The target is an HTH merR-type domain-containing protein.

Target sequence: MVRRGTGMTIKEVSEQLEITQDTLRYYEKVGMIPPVTRTERGIRDYQEEDLEWVKLATCMRNAGLPVKVMIDYLNLYQQGNSTIQARCKLLKEQREKLLEQRKQIEETLERLNYKIARYEVAVETGKLTWDKE

Starting nanobody sequence: QVKLQQSGGGLVQPGGSLRLSCAASESISSSSVLGWYRQAPGNQRELVATINFNGITNYADSVKGRFTISRDNAKNTVYLQMNNLEPGDTAVYYCNLRRLGAFSEPREYWGQGTQVTVSS

A model of the two together, with the target as the first chain:
Amino acid sequence: MVRRGTGMTIKEVSEQLEITQDTLRYYEKVGMIPPVTRTERGIRDYQEEDLEWVKLATCMRNAGLPVKVMIDYLNLYQQGNSTIQARCKLLKEQREKLLEQRKQIEETLERLNYKIARYEVAVETGKLTWDKE
Amino acid sequence: QVKLQQSGGGLVQPGGSLRLSCAASESISSSSVLGWYRQAPGNQRELVATINFNGITNYADSVKGRFTISRDNAKNTVYLQMNNLEPGDTAVYYCNLRRLGAFSEPREYWGQGTQVTVSS
């Protein structure tokens, strides 16, 4: 009926960010985001900070980062400035993995584009040929 | 709009104990770092203790073993148990709440302050 919290319900977050409610519950259950504030009635009441964590978790997961990495990052972050170096190292390692994945995707795309180009010719000629002399 | 209401404090003799309380007007369970700071006359405000939402604590060297920070998320309250008090602990004590975001400056809230006086 009438919303009582100062934040958003799980349904509202799900609709706004296009993330299923099951995924949002999963994020909290496994520790990818901090515990979400509840109303007195036990209903999730997502605050702006909770939404930032949800957005980060979703971004990293869409990029293929392991769940464990995200849990480790959050645990370090909440310990404060004493873990700044550890957090930086963790993020740099993930950046390097993403750069390698990008390179592999680019290489695969180049090979696929070559094959497509040969088929575009074959559609017109009726014969599939590859680069030879 | 988090409001922090402090209670406890007062006058004690050396070796005595006090328990400070700080009640928040909103939930403290997520994204919050709770802490106690103190300021003696003529000095800068200094950190005494912090507790994170998953229970990790940190203490200033001067209070280790004597002070204990704890929290009760159900009551939205943070506590500072102060044992074996010394005259050097005399100060105004402030509770502090920080809401940590992933991409934003922390939102920070302070209590009104509570006087602790340890008579020599």
């Amino acid at each position: 009926m009438v919303r009582r919290g100062t934040g958003m319900t799980i349904k509202e977050v799900s609709e706004q960010l296009e993330i299923t409610q099951d995924t949002l519950r999963y994020y909290e259950k496994v520790g990818m985001i901090p515990p979400v504030t509840r109303t007195e009635r036990g209903i999730r009441d997502y605050q702006e900070e909770d939404l930032e964590w949800v957005k980060l978790a979703t971004c990293m997961r869409n990029a293929g980062l392991p769940v464990k990495v995200m849990i480790d990052y959050l645990n370090l972050y909440q310990q404060g400035n004493s873990t700044i170096q550890a957090r930086c190292k963790l993020l740099k390692e993930q950046r390097e993995k993403l750069l390698e994945q990008r390179k592999q995707i680019e290489e695969t795309l180049e090979r696929l584009n070559y094959k497509i180009a040969r088929y575009e010719v074959a559609v017109e000629t009726g014969k599939l040929t590859w680069d030879k002399e | 709009q988090v409001k922090l209401q402090q209670s406890g404090g007062g006058l004690v003799q050396p070796g005595g104990s006090l328990r400070l309380s700080c009640a928040a007007s909103e939930s403290i369970s997520s994204s919050s770092v709770l802490g106690w700071y103190r300021q003696a006359p003529g000095n800068q405000r200094e950190l005494v203790a912090t507790i994170n939402f998953n229970g990790i604590t940190n203490y200033a060297d001067s209070v280790k073993g004597r002070f204990t920070i704890s929290r009760d998320n159900a009551k939205n309250t943070v506590y500072l148990q102060m044992n074996n008090l010394e005259p050097g602990d005399t100060a105004v004590y402030y509770c502090n709440l920080r809401r940590l975001g992933a991409f934003s400056e922390p939102r920070e809230y302070w209590g009104q302050g509570t006087q602790v006086t340890v008579s020599s």

All structures and outcomes here are computed rather than measured, with each effect coming from a comparison of predicted interfaces.

## Variant 1: p.Ser31Pro

Following p.Ser31Pro in the binder's CDR1, the target is predicted to be bound about as well as by the starting design. The nanobody cannot be placed reliably on the target with either serine or proline here, so there are no contacts to compare. The starting sequence remains the best design so far.

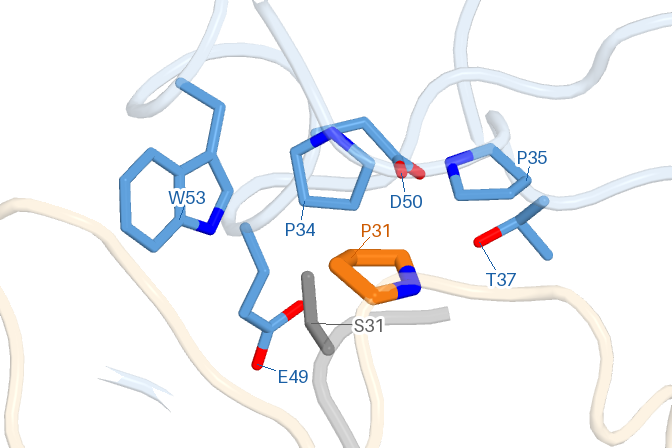
The p.Ser31Pro mutation, with the old side chain in gray, the new one in orange, and target residues including Pro34, Thr37, Glu49 and Asp50 in blue. In every panel, a dashed line is a polar contact in that particular model; the text follows the consensus of the predictions, so the two can differ.

## Variant 2: p.Gly101Arg

The p.Gly101Arg mutant, altered in CDR3, is expected to bind the target more avidly than the starting design. A credible binding pose now appears, in which binder Arg101 forms a salt bridge with target Glu52 and uses its backbone to hydrogen bond to target Tyr77.

Glycine leaves a loop very flexible, whereas arginine restricts the backbone and brings a positive charge to an acidic stretch of target helix. Either effect could help settle the loop. This mutation is carried forward.

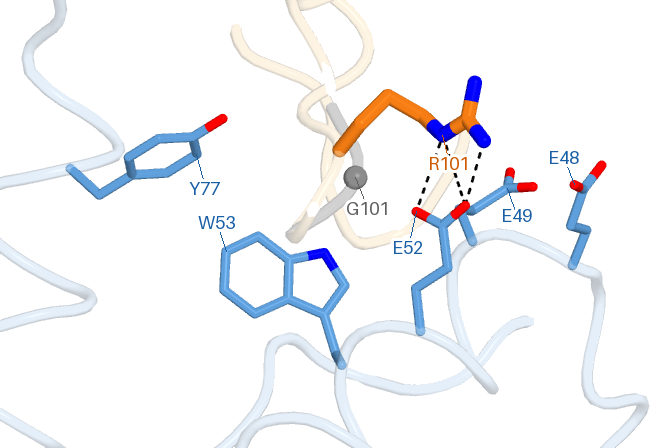
The p.Gly101Arg mutation with target Glu48, Glu49, Glu52, Trp53 and Tyr77.

## Variant 3: p.Asn54Glu

If I had to sum up the predicted effect of p.Asn54Glu in a word, it'd be neutral. Binder Asn54, in CDR2, only grazes target Asn75 and Gln78, and glutamate keeps just a faint contact with Asn75. The position seems too peripheral for the added charge to matter much. The best design so far keeps its asparagine.

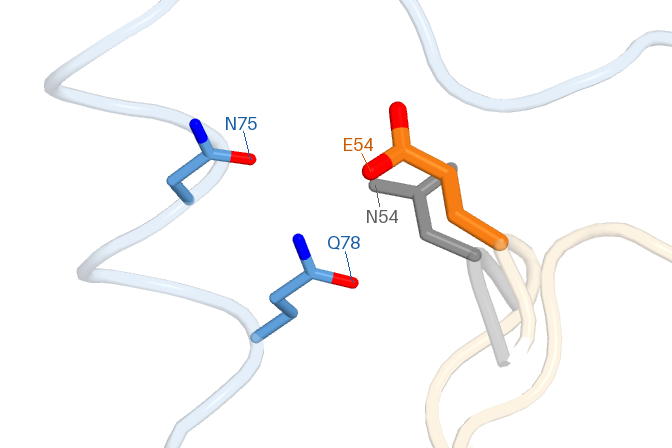
The p.Asn54Glu mutation beside target Asn75 and Gln78.

## Variant 4: p.Ala102Ser

Following p.Ala102Ser in CDR3, the target is predicted to be bound worse than by the best design so far. Binder Ala102 nestles against target Glu52, Trp53 and Leu56, but with serine the complex no longer has a dependable pose.

Serine adds only a hydroxyl. My reading is that a methyl group suits the nonpolar surfaces of tryptophan and leucine, while a hydroxyl would have to shed water without finding a good partner. Alanine stays.

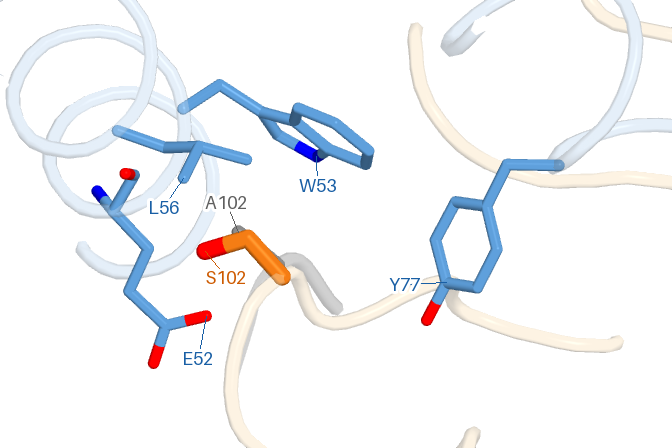
The p.Ala102Ser mutation with target Glu52, Trp53, Leu56 and Tyr77.

## Variant 5: p.Ser30Leu and p.Pro106Trp

The mutant combining p.Ser30Leu in CDR1 with p.Pro106Trp in CDR3 is expected to bind less avidly than the best design so far. Beforehand, binder Ser30 hydrogen bonds to the backbone of target Pro35 and rests against Pro35 and Val36, while binder Pro106 brushes target Tyr77. Afterwards, the binder's placement is uncertain.

Leucine cannot make serine's side-chain hydrogen bond, and tryptophan replaces a loop-stiffening residue with a much bulkier one. Either could be responsible, and neither is kept.

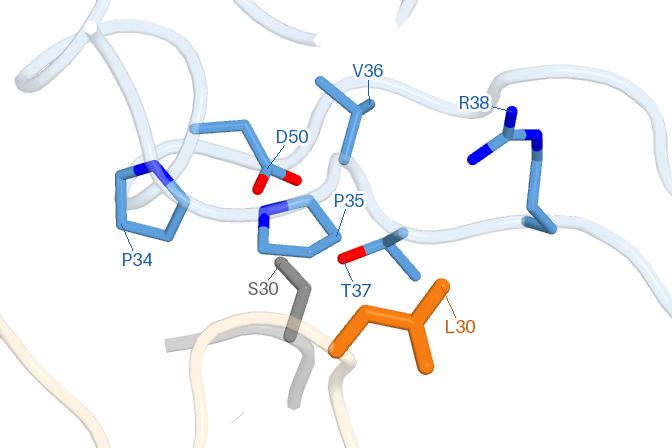
The p.Ser30Leu mutation with target Pro34, Pro35, Val36, Thr37, Arg38 and Asp50.

## Variant 6: p.Ala102Glu

If I had to sum up the prediction for p.Ala102Glu, it'd be far worse than the best design so far. Alanine's snug fit against target Glu52, Trp53 and Leu56 again gives way to a complex with no trustworthy pose.

Glutamate would push a larger, charged group into a partly hydrophobic spot, next to the negative charge of target Glu52. That may be why it costs more than serine does. Both results suggest that binder position 102 needs something small and nonpolar, and alanine is retained.

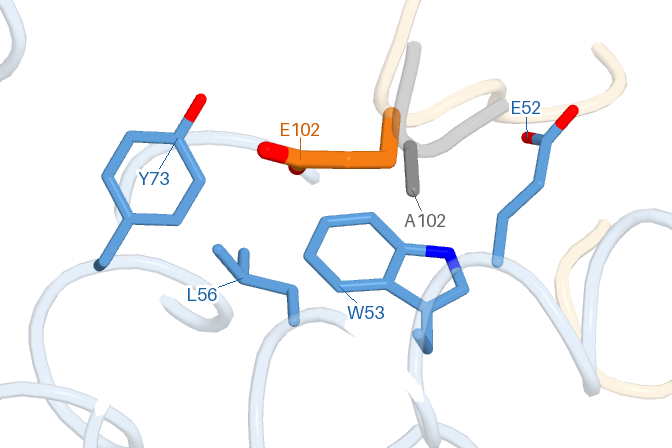
The p.Ala102Glu mutation with target Glu52, Trp53, Leu56 and Tyr73.

## Variant 7: p.Ser30Pro

Following p.Ser30Pro, the target is predicted to be bound better than by the best design so far. This CDR1 position gives up its hydrogen bond to the backbone of target Pro35, and its packing shifts from target Pro35 and Val36 to Pro35 and Thr37.

Proline may hold CDR1 in a shape that matches this target loop while offering it a compact nonpolar ring. The hydrogen bond appears dispensable, so its loss alone is a weak explanation for variant 5. Binder Pro30 is carried forward.

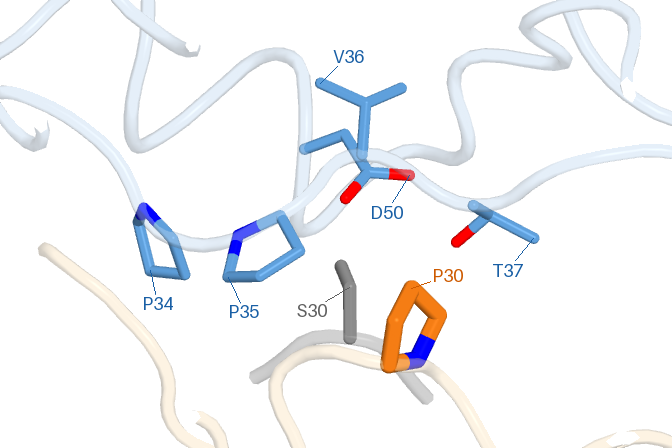
The p.Ser30Pro mutation with target Pro34, Pro35, Val36, Thr37 and Asp50.

## Variant 8: p.Ser29Lys, p.Ser31Arg and p.Glu105Pro

The mutant carrying p.Ser29Lys, p.Ser31Arg and p.Glu105Pro is expected to bind more avidly than the best design so far. In CDR1, Ser31 simply leans on target Pro34. Arg31 keeps that contact, lies along target Glu49, hydrogen bonds to Thr37 and forms salt bridges with Glu49 and Asp50.

Binder position 29 loses its light touch on target Thr37 and Glu49, leaving the lysine without a lasting partner. In CDR3, Glu105 has no consistent contact, and Pro105 only skims target Tyr77. Elsewhere, binder Arg101 loses its salt bridge with target Glu52.

Arg31 has the most conspicuous new contacts, but removing a negative charge or stiffening CDR3 could also help, and this variant cannot separate the contributions. All three mutations are kept.

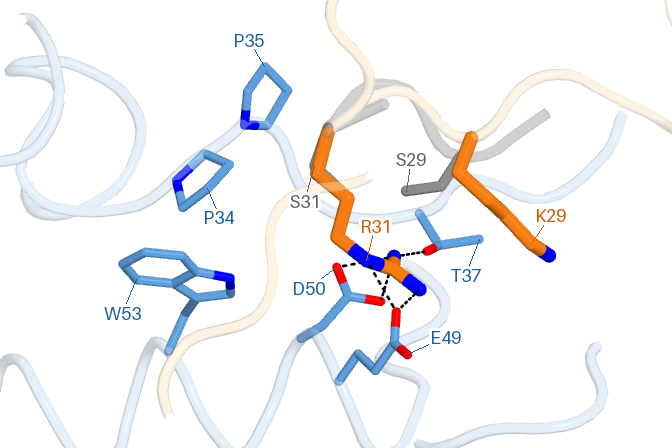
The p.Ser31Arg and p.Ser29Lys mutations with target residues including Pro34, Thr37, Glu49 and Asp50.

## Variant 9: p.Leu100Met

In a word, the prediction for p.Leu100Met against the best design so far is worse. Leu100, in CDR3, makes a backbone hydrogen bond to target Trp53 and sits against target Tyr77 and Gln78. Methionine preserves the hydrogen bond and the Tyr77 contact but loses Gln78, and binder Pro106 also stops packing against Tyr77.

Both side chains are hydrophobic, so the difference is probably shape, with branched leucine filling this space better than flexible methionine in the present design. Leucine stays.

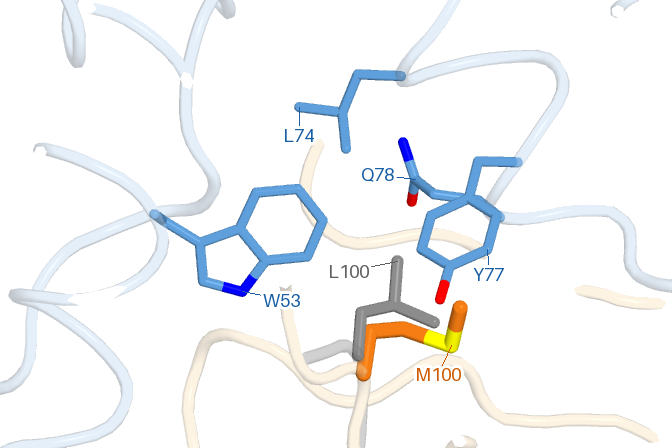
The p.Leu100Met mutation with target Trp53, Leu74, Tyr77 and Gln78.

## Variant 10: p.Asn54Glu, p.Leu100Met and p.Arg107Tyr

Following p.Asn54Glu, p.Leu100Met and p.Arg107Tyr together, the target is predicted to be bound far worse than by the best design so far. Binder position 54 loses a glancing contact with target Pro35, and binder Met100 again misses target Gln78. In CDR3, Arg107 has no stable partner on the target, and Tyr107 only just reaches target Glu49. Binder Phe53 also loses its packing against target Leu74.

Methionine probably accounts for part of the drop, given variant 9. The other mutations both make the binder more negative near an acidic surface, which may add to it, though their shares are unknown. The set is discarded.

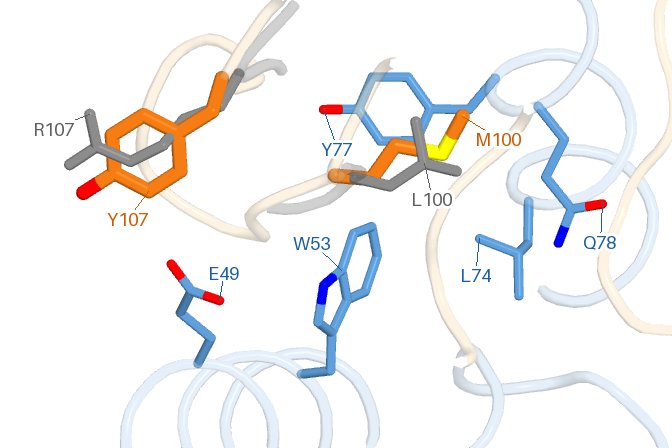
The p.Leu100Met and p.Arg107Tyr mutations with target Glu49, Trp53, Leu74, Tyr77 and Gln78.

## Variant 11: p.Asn54Glu and p.Arg99Asp

The mutant with p.Asn54Glu and p.Arg99Asp is expected to bind more avidly than the best design so far. The mutated residues' own contacts don't explain this. Binder Glu54 again lacks asparagine's slight contact with target Pro35. In CDR3, Arg99 packs against target Glu49 and forms a salt bridge with it, whereas Asp99 puts a like charge close by.

However, binder Arg107 now gains a salt bridge with target Glu49. Perhaps removing one arginine lets a better-placed one take over. The neutral result in variant 3 hints that position 99 matters more than 54, but that comes from an earlier design. Both mutations are carried forward.

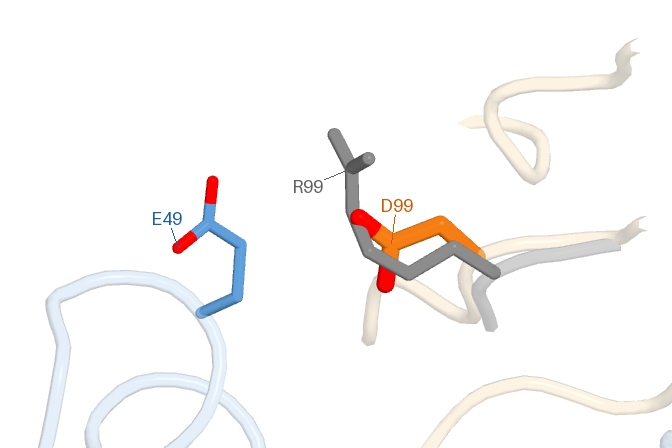
The p.Arg99Asp mutation beside target Glu49.

## Variant 12: p.Phe103Trp

My one-word summary of the prediction for p.Phe103Trp would be worse. Phe103, in CDR3, lies against target Glu52 and Leu56, and tryptophan keeps both contacts while adding a hydrogen bond to Glu52.

Further away, binder Arg31 loses its hydrogen bond to target Thr37 and its salt bridge with Glu49, and binder Asp99 is no longer close to that glutamate. The larger ring may shift the binder enough that the losses in CDR1 outweigh both the new bond and the eased repulsion. The best design so far keeps phenylalanine.

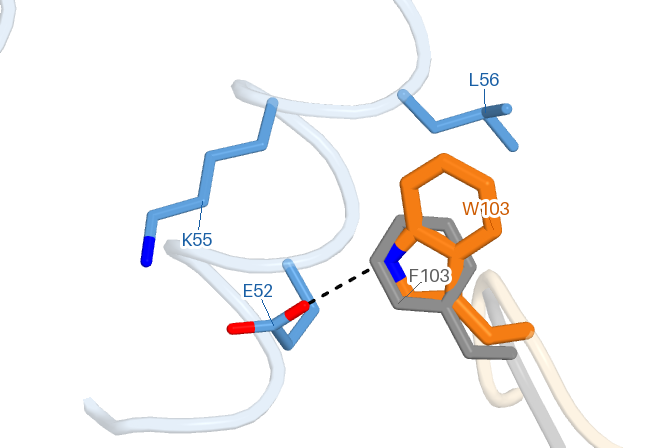
The p.Phe103Trp mutation with target Glu52, Lys55 and Leu56.

## Variant 13: p.Leu100Met and p.Arg107Tyr

Following p.Leu100Met and p.Arg107Tyr, the target is predicted to be bound about as well as by the best design so far. Binder Met100 loses leucine's packing against target Trp53 but keeps the backbone hydrogen bond to it, and this time contacts both Tyr77 and Gln78. Binder Tyr107 replaces the salt bridge to target Glu49 with packing, and binder Asp99 no longer sits near that negative charge.

The gains and losses seem to cancel. The same pair is part of a large drop in variant 10, where the binder still has Arg99, so their effect appears to depend on the surrounding loop. Neither is adopted.

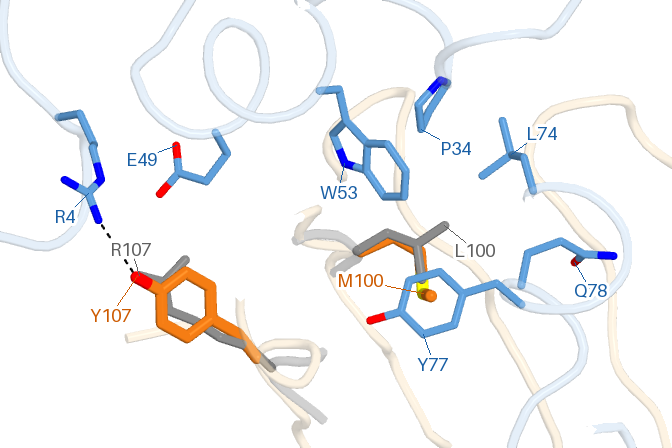
The p.Leu100Met and p.Arg107Tyr mutations with target residues including Glu49, Trp53, Tyr77 and Gln78.

## Variant 14: p.Arg31Lys

The p.Arg31Lys mutant is expected to bind far less avidly than the best design so far. Lysine still rests against target Pro34 and Glu49 and pairs with Asp50, but it loses the hydrogen bond to Thr37 and the salt bridge with Glu49. Packing also disappears between binder Pro30 and target Thr37, and between binder Arg101 and target Glu49.

Binder Lys29 picks up a salt bridge with target Glu49, and binder Asp99 is no longer close to it, yet these changes don't compensate. Arginine's broad guanidinium group can probably span partners that lysine's single amino group cannot, despite their equal charge. Arginine stays.

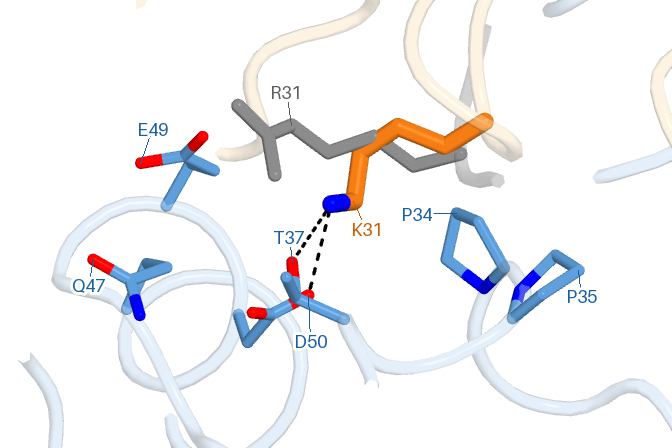
The p.Arg31Lys mutation with target residues including Pro34, Thr37, Glu49 and Asp50.

## Variant 15: p.Ser104Leu

If I had to sum up the predicted effect of p.Ser104Leu in a word, it'd be worse. This CDR3 position hydrogen bonds to target Tyr77 through its backbone with either side chain, so leucine gains nothing. Meanwhile, binder Arg101 loses its packing against target Glu49. The local contacts don't explain the decline, though the extra bulk may disturb the loop. The best design so far keeps serine.

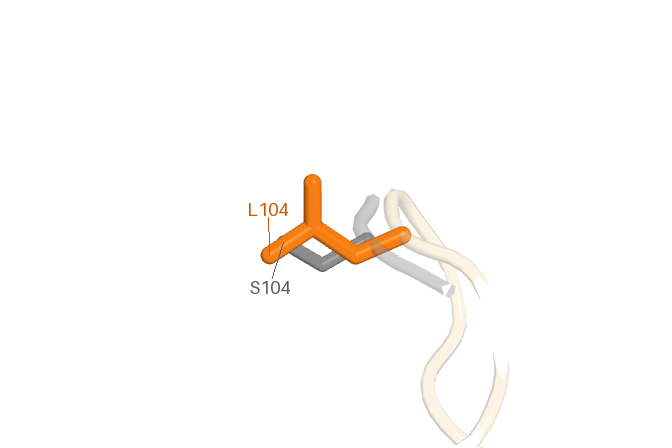
The p.Ser104Leu mutation, with no target residue near enough to be drawn.

## The resulting design

The best design overall is variant 11, which carries p.Ser29Lys, p.Ser30Pro, p.Ser31Arg, p.Asn54Glu, p.Arg99Asp, p.Gly101Arg and p.Glu105Pro. It is predicted to bind far better than the starting nanobody, with moderate confidence in the modelled interface.

Final sequence: QVKLQQSGGGLVQPGGSLRLSCAASESIKPRSVLGWYRQAPGNQRELVATINFEGITNYADSVKGRFTISRDNAKNTVYLQMNNLEPGDTAVYYCNLRDLRAFSPPREYWGQGTQVTVSS

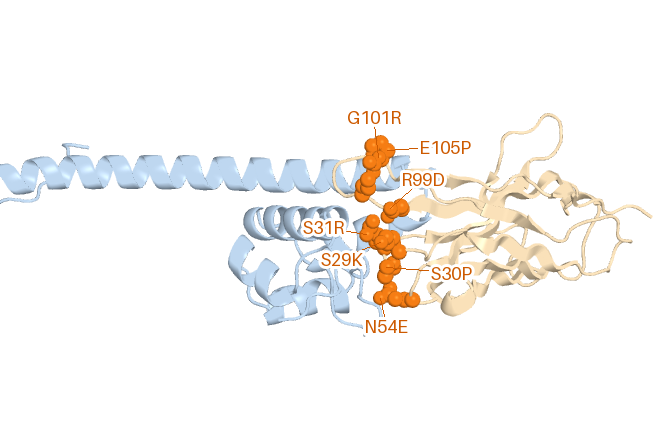
The whole final complex, with the target in pale blue, the binder in pale orange and side chains that differ from the start as orange spheres.

## What this target wants

The predictions favor well-placed arginines facing the acidic patch around target Glu49 and Asp50. Binder Arg31 is the clearest case, since it also reaches target Thr37. Binder Arg101 is favored over glycine and ends up contacting target Glu49 and Tyr77 without its initial salt bridge. Binder Arg107 pairs with Glu49 but looks more replaceable. Placement seems to count for more than total charge, as the best design has aspartate at position 99.

For packing, they favor a compact proline at binder position 30 against the target loop from Pro35 to Thr37, with binder Phe53 also on Pro35. Along the target helices, they favor a branched Leu100 against Trp53, Tyr77 and Gln78, a small nonpolar Ala102 against Glu52, Trp53 and Leu56, and an aromatic Phe103 against Glu52 and Leu56. CDR3 is further held by backbone hydrogen bonds from positions 100, 101 and 104, by Pro106 resting on target Tyr77, and by Arg98 bonding to the backbone of target Gln78.

On the binder, the predictions argue against a polar or especially an acidic residue at 102, lysine at 31, tryptophan at 103 and leucine at 104. Methionine at 100 brings no predicted gain in any combination tried.